Researcher: What surface of the target does this nanobody cover?

Modeller: The patch in question is a mostly helical stretch, with its neighbouring loops, on an HNH domain-containing protein from the Terrabacteria group. Every structure and outcome here comes from prediction, and no binding has been measured.

Researcher: These are the sequences, numbered consecutively along each chain rather than by an antibody scheme.

Target: MGKAKKQIGTCALCLRENVETTVHHLIPKEMGGALLETANLCIPCHKQVHALYTNEELALRLHTVPLLEDDPQIKKYLVWIKKQPSSKLLKVKKSKERKKKR

Starting nanobody: QVQLVESGGGLVQAGDSLRLSCAASGRTVIFDDMGWFRQAPGKERERVASINVGSGSADYADSVKGRFTISRDNAKRTLYLQMNTLKPEDTAVYYCAADSSDRKFYWGQGTQVTVSS

Folding the sequences together gives this model.
Amino acid sequence: MGKAKKQIGTCALCLRENVETTVHHLIPKEMGGALLETANLCIPCHKQVHALYTNEELALRLHTVPLLEDDPQIKKYLVWIKKQPSSKLLKVKKSKERKKKR
Amino acid sequence: QVQLVESGGGLVQAGDSLRLSCAASGRTVIFDDMGWFRQAPGKERERVASINVGSGSADYADSVKGRFTISRDNAKRTLYLQMNTLKPEDTAVYYCAADSSDRKFYWGQGTQVTVSS
Repeated sequence: MGKAKKQIGTCALCLRENVETTVHHLIPKEMGGALLETANLCIPCHKQVHALYTNEELALRLHTVPLLEDDPQIKKYLVWIKKQPSSKLLKVKKSKERKKKR
Repeated sequence: QVQLVESGGGLVQAGDSLRLSCAASGRTVIFDDMGWFRQAPGKERERVASINVGSGSADYADSVKGRFTISRDNAKRTLYLQMNTLKPEDTAVYYCAADSSDRKFYWGQGTQVTVSS
């Protein structure tokens, strides 16, 4: 699945539902992780992880979802991202019956 | 001013054991996490094992689980990798790595481990 492919699901890090996700190699491919465990992260979370940490740091100490969740900088970011709307408008549409009445 | 120095590498037979050591020299720095990486010719450097210095929690690559043990002697500030049941596939240069509280990442120069059949 190249960057043109769409995957919709729950982000393993921020837990927002119905978001576009990408595959994050928990140990980066550059550190030998190409065939190892992955997590599905929404695009903003995936970008933020790589914006905060180098491949070496990820491989050494942030190589599982619980380790990422427990990281102070990731925790601060997660407070912010959980307040943001989903990237998929189709997935944010509520039930037509409930939305019309409100 | 801070240098990680590995030792204990060498040539051994398949099935043998080796213990690698990594010592810090120079200015005292507090390390938060330490680990061992390895790189075979033509391959990417890969994590072998890691340990959180404070908690002692260790994690291992699947390829070495049950055979390798990472540990740290906090009094000596020395990191160890006990490698048992070595296989030719374990042949690589082994690097000590550490992430410090000052947000610097340190590498050693590496020690060669060669496992012959």

Each trial is compared with the working design, the best so far, which is initially this nanobody. What does F105A do in its CDR3 loop?

Modeller: It underperforms in silico. Alanine removes a large aromatic ring, but the nanobody has no reliable placement on the target with either residue, so no particular contact can be blamed.

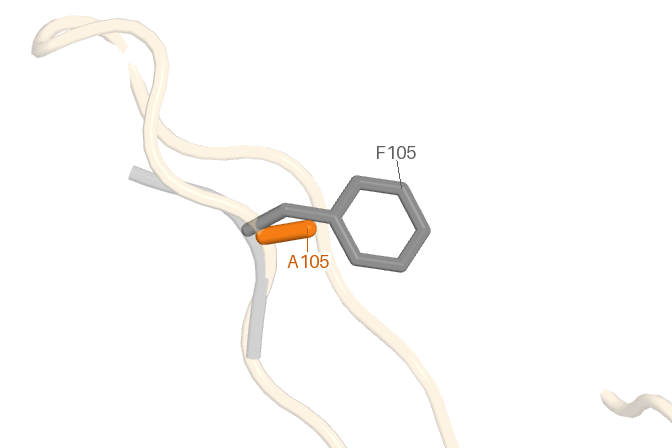
F105A with the old binder overlaid on the new pose and no target residue near enough to draw; close-ups show old side chains in gray, new ones in orange and target residues in blue. The close-ups each come from a single predicted structure, whose polar contacts are dashed; the text goes by what most predictions agree on, which may be fewer bonds.

Researcher: And F105T, with a small polar side chain?

Modeller: That is predicted to bind more weakly. Threonine offers a hydroxyl but much less nonpolar surface, and the binding position remains uncertain.

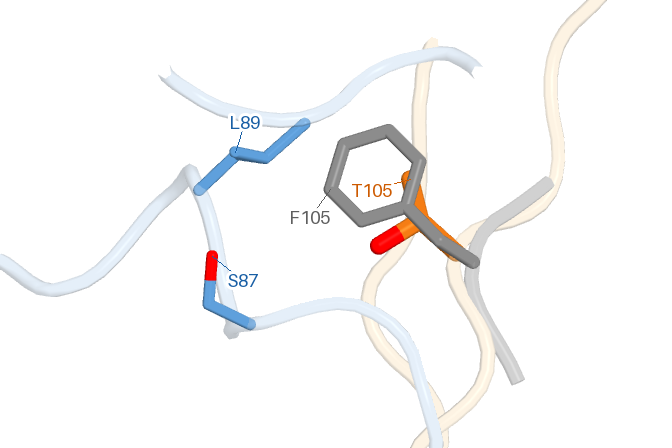
F105T with the old binder overlaid on the new pose, beside target Ser87 and Leu89.

Researcher: What about F105Y, which keeps the ring?

Modeller: It is predicted to be deleterious. Tyrosine adds only a hydroxyl, and without a dependable pose I cannot say why that hurts.

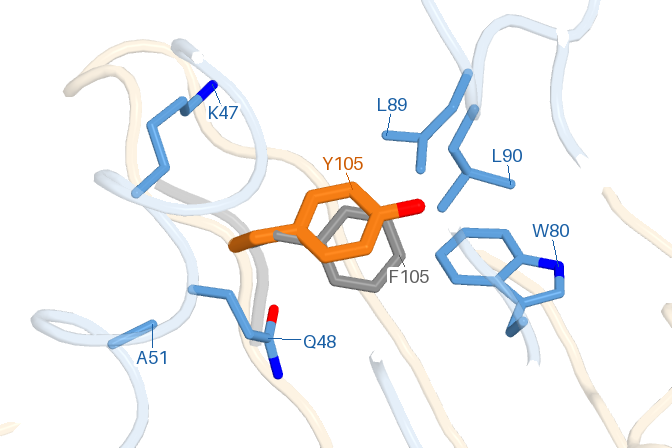
F105Y with the old binder overlaid on the new pose, among target residues including Lys47, Gln48, Trp80 and Leu89.

Researcher: How does A98T fare, at the start of CDR3?

Modeller: The variant underperforms in silico. Threonine is bulkier and more polar than alanine, but neither version docks convincingly, so contacts offer no explanation.

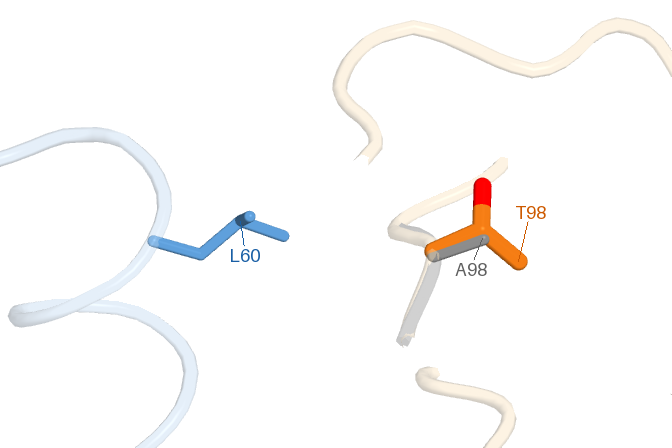
A98T with the old binder overlaid on the new pose, near target Leu60.

Researcher: And its nonpolar counterpart, A98V?

Modeller: Weaker binding is predicted, again with an unresolved pose. Valine and threonine both branch close to the backbone, so this position may have little room to spare.

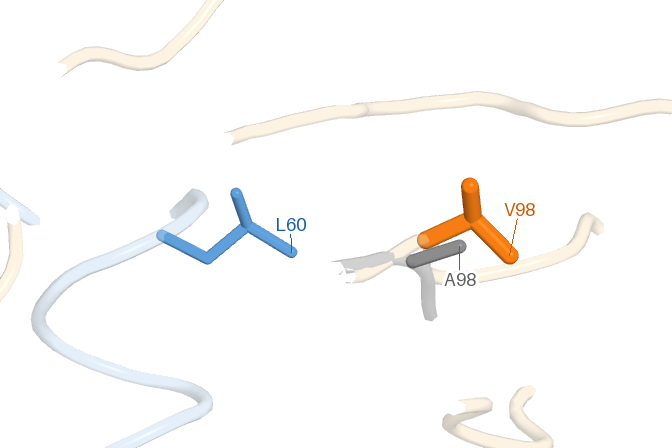
A98V near target Leu60.

Researcher: What does a positive charge do, with F105K?

Modeller: The mutation is predicted to be deleterious. A flexible, charged chain replaces the ring, and the nanobody still finds no clear position. The starting sequence remains the working design.

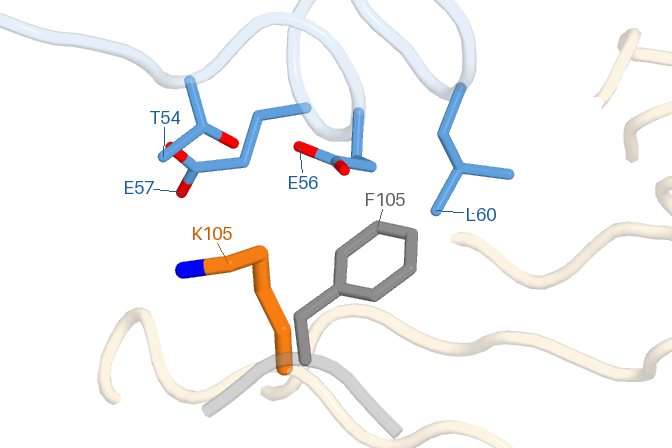
F105K with target Thr54, Glu56, Glu57 and Leu60.

Researcher: What happens with D59T, in CDR2?

Modeller: It is predicted to bind much more tightly, and becomes the working design. Where the aspartate version has no credible pose, this one settles onto the target, with Thr59 hydrogen bonding to the target's His63 and resting against it. Threonine probably suits that spot because it is compact and uncharged, with a hydroxyl for the bond and a methyl group for packing.

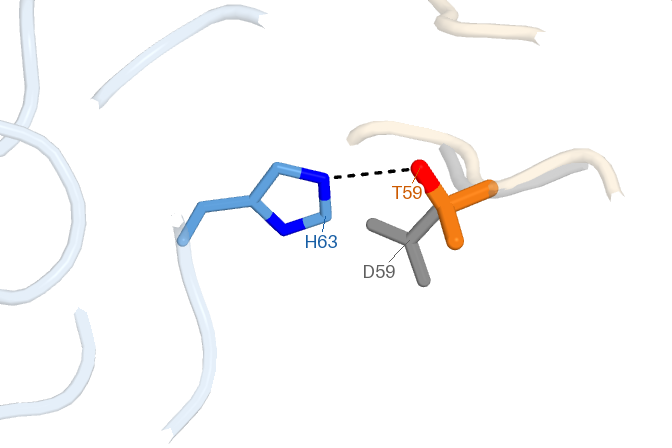
D59T beside target His63.

Researcher: With Thr59 in place, how does R103F in CDR3 do?

Modeller: It underperforms in silico. Arg103 only grazes the target's Gln73, and phenylalanine instead brushes the target's Lys101. Such faint contacts explain little, though the lost positive charge may matter.

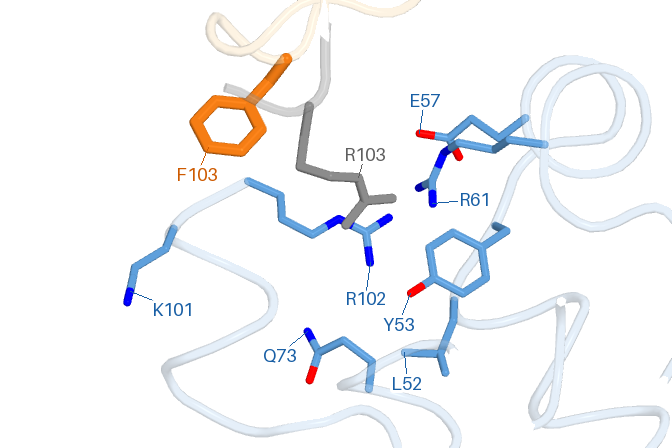
R103F with target residues including Tyr53, Glu57, Gln73 and Lys101.

Researcher: What about S50F and T59S in CDR2, together with D99Y and R103I in CDR3?

Modeller: Much weaker binding is predicted, and the pose becomes unreliable. In the working design, Ser50 lies against the target's Leu60 and hydrogen bonds to its backbone, which a phenylalanine side chain cannot do. Asp99 forms a salt bridge with the target's Arg61, although it also sits near the like-charged Glu57. The set removes that bridge, the methyl of Thr59 and the charge of Arg103 too, so no single mutation can be blamed.

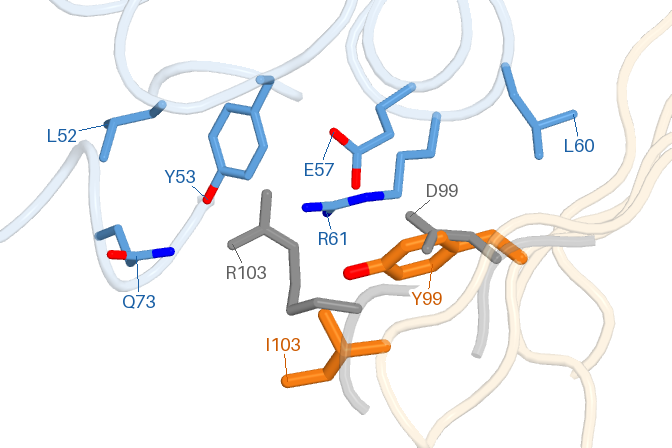
D99Y and R103I with target residues including Glu57, Leu60, Arg61 and Gln73.

Researcher: And M34Y in CDR1, combined with S50T, R103Y and F105E?

Modeller: This set underperforms badly in silico, with no trustworthy placement. Beforehand, the binder's Met34 just reaches the target's Leu60, while Phe105 lies across the target's Glu56, Glu57 and Leu60. Glutamate at 105 would bring a negative charge to two acidic residues, a plausible penalty. But the changes to Met34, Ser50 and Arg103 could contribute as well.

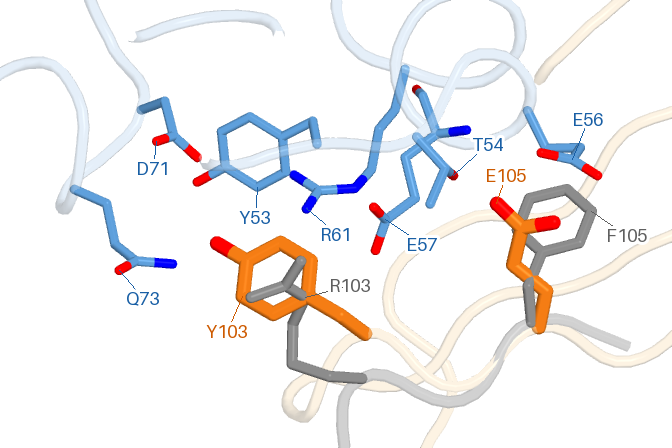
R103Y and F105E overlaid on the earlier design's pose, with target residues including Tyr53, Glu56, Glu57 and Gln73.

Researcher: How does T59R compare with the working design?

Modeller: It is predicted to be strongly deleterious. The pose that holds Thr59 against the target's His63 is no longer supported. Both aspartate and arginine do worse than threonine here, which suggests that a small neutral side chain fits better than either charge.

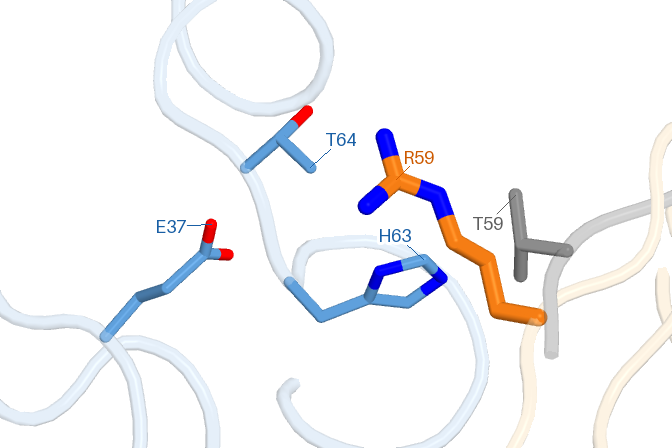
T59R with target Glu37, His63 and Thr64.

Researcher: What does A98E do?

Modeller: The variant is predicted to bind far more weakly. The binder's Ala98 makes glancing contact with the target's Leu60, and with glutamate the docking turns uncertain. Threonine, valine and glutamate are all larger than alanine, so crowding is a reasonable guess, perhaps worsened here by a charge beside leucine.

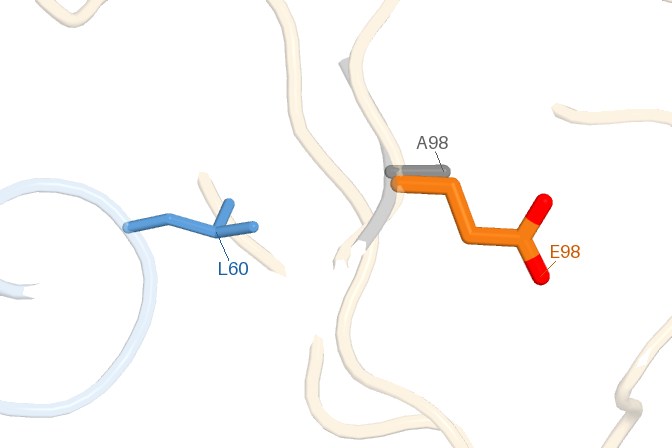
A98E near target Leu60.

Researcher: And F105P?

Modeller: It underperforms by a wide margin in silico and has no secure pose. Proline cannot cover the target's Glu56, Glu57 and Leu60 as the aromatic ring does, and it may also distort the CDR3 backbone.

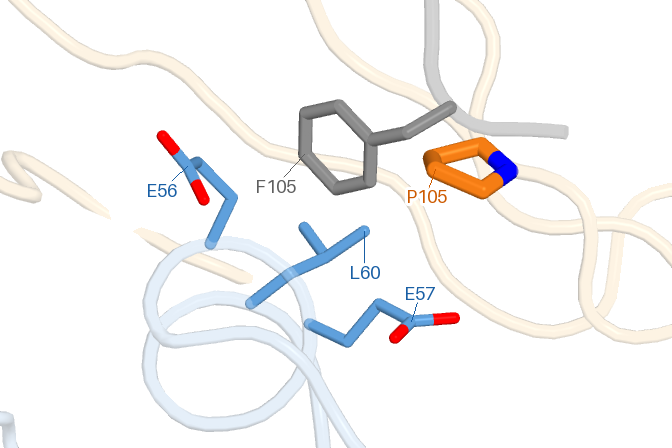
F105P with target Glu56, Glu57 and Leu60.

Researcher: What comes of D33L and M34F in CDR1, along with S50N and D99E?

Modeller: Together they are predicted to be highly deleterious, leaving the binding position undefined. In the working design, Asp33 sits against the target's Leu60 and Arg61, and Met34 and Ser50 also meet Leu60. The new residues may crowd that leucine, while glutamate at 99 keeps a negative charge near the target's Glu57. Their separate effects cannot be told apart.

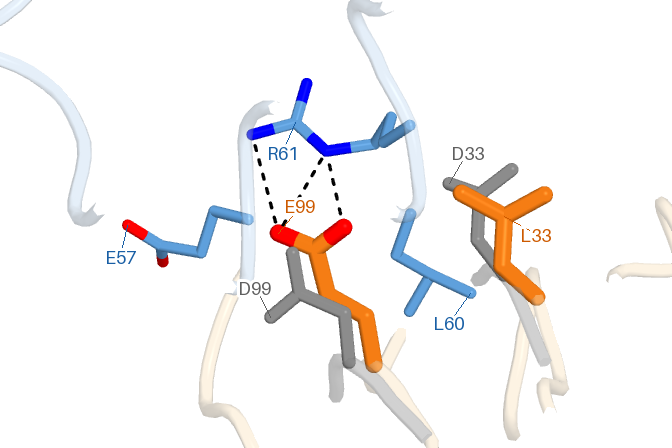
D99E and D33L with target Glu57, Leu60 and Arg61.

Researcher: How about F105G?

Modeller: Far weaker binding is predicted, with no convincing pose. Glycine has no side chain to lay over the target's Glu56, Glu57 and Leu60, and it makes the loop more flexible. Phenylalanine's broad, nonpolar ring seems to matter, since even tyrosine falls short in the starting sequence.

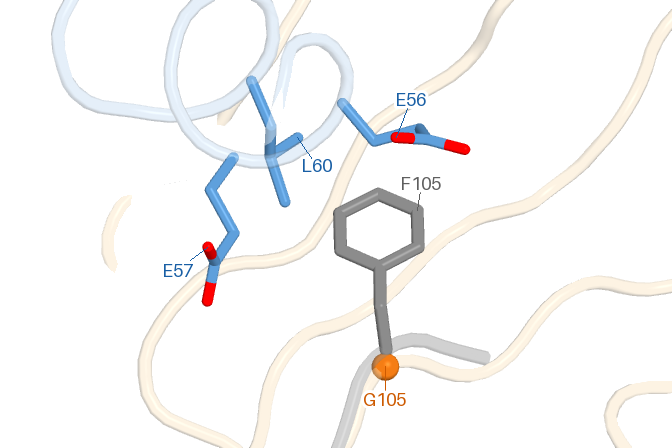
F105G overlaid on the earlier design's pose, with target Glu56, Glu57 and Leu60.

Researcher: What does D99L do on its own?

Modeller: It outperforms the working design in silico and replaces it. Leucine gives up aspartate's salt bridge with the target's Arg61, but also removes the negative charge next to the target's Glu57. Leu99 now leans on Glu57, while the binder's Phe105 loses its contact with that residue. I infer that relieving the repulsion and adding packing outweigh the lost bridge. An ion pair can be worth little when a like charge sits beside it.

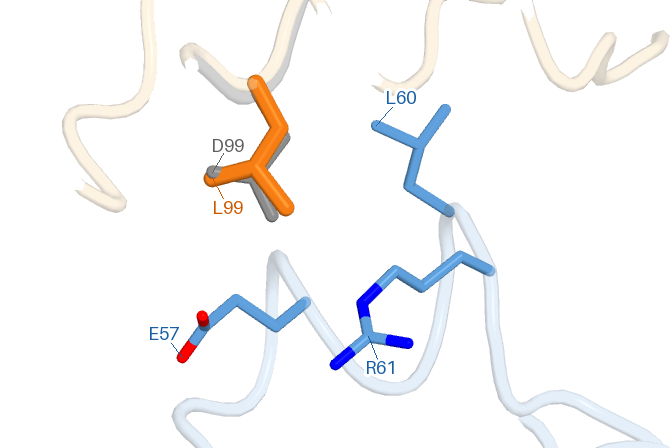
D99L with the old binder overlaid on the new pose, beside target Glu57, Leu60 and Arg61.

Researcher: Building on Thr59 and Leu99, what about D33S and M34G with S101K and D102R in CDR3?

Modeller: The combination is predicted to be beneficial, and all of it enters the working design. Ser33 keeps aspartate's contact with the target's Leu60 but not with Arg61. Gly34, like the methionine before it, only skims Leu60. Binder positions 101 and 102 make no lasting contact with the target before or after. The added positive charge might suit the target's acidic Glu56 and Glu57 at a distance, but the contacts do not explain the gain, and no one mutation can take the credit.

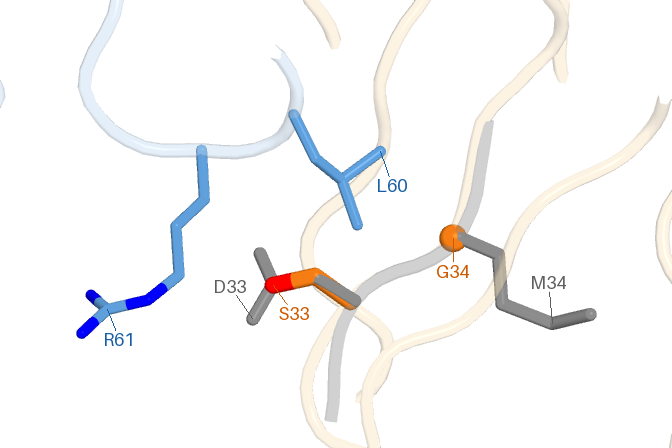
D33S and M34G with target Leu60 and Arg61.

Researcher: And G34P from there?

Modeller: It is predicted to bind much more weakly, and the placement becomes doubtful. Gly34 hardly meets the target's Leu60, so lost packing is an unlikely cause. Both methionine and glycine support a pose, which points to proline's rigid backbone and missing amide hydrogen disturbing the nanobody's own structure.

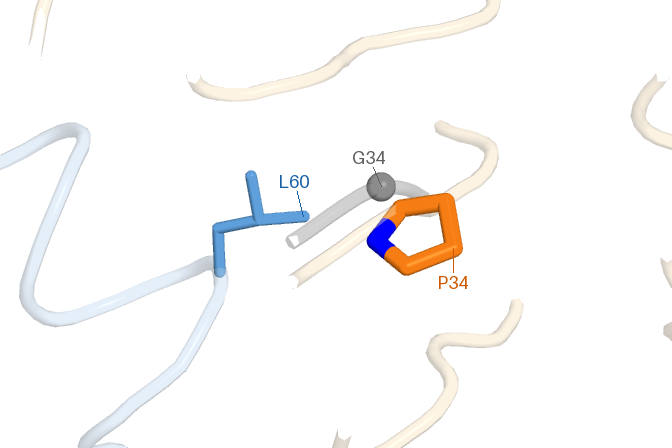
G34P near target Leu60.

Researcher: Which design comes out best overall?

Modeller: The one carrying D33S, M34G, D59T, D99L, S101K and D102R. It far outperforms the starting nanobody in silico, although confidence in its predicted interface is only moderate.

Final nanobody: QVQLVESGGGLVQAGDSLRLSCAASGRTVIFDSGGWFRQAPGKERERVASINVGSGSATYADSVKGRFTISRDNAKRTLYLQMNTLKPEDTAVYYCAALSKRRKFYWGQGTQVTVSS

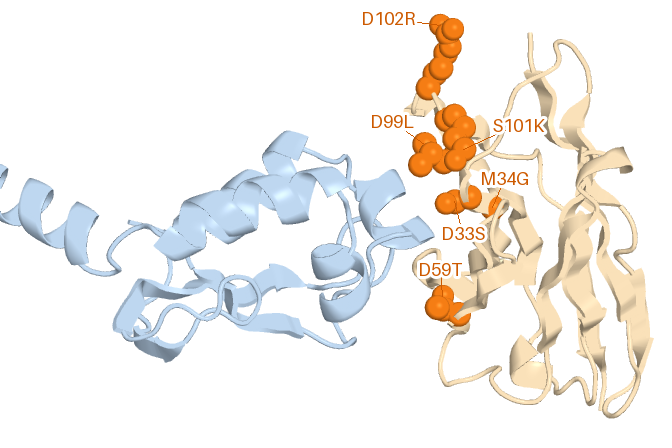
The whole final complex, with the target in pale blue, the binder in pale orange and side chains that differ from the start as orange spheres.

Researcher: So what does this target want from a binder?

Modeller: The predictions favor close coverage of the target's helical Leu60. The binder's Ser33, Phe37, Ser50 and Phe105 surround it, and the small Ser50 hydrogen bonds to its backbone. Next to that, the target's His63 pairs best with a compact, neutral hydrogen-bonding residue, Thr59, which gives the largest gain from a single mutation.

At the target's acidic Glu56 and Glu57, the models favor nonpolar packing and complementary polar groups. Phe105 covers Glu56 and Leu99 lies against Glu57. In the final model, the binder's Arg103 forms a salt bridge with Glu57, hydrogen bonds to the backbone of the target's Leu52 and rests on Tyr53.

The framework contributes too, although no trial tests these residues. The binder's Trp107 lies against the target's Met31 and Glu56 and hydrogen bonds to the latter. Its Phe37 also meets the target's Met31 and Ala59, and its Arg47 lies along the target's Ile27 and His63.

On the binder, the predictions argue against a charge at 59, aspartate at 99, side chains larger than alanine at 98 and proline at 34. They favor keeping arginine at 103 and phenylalanine at 105.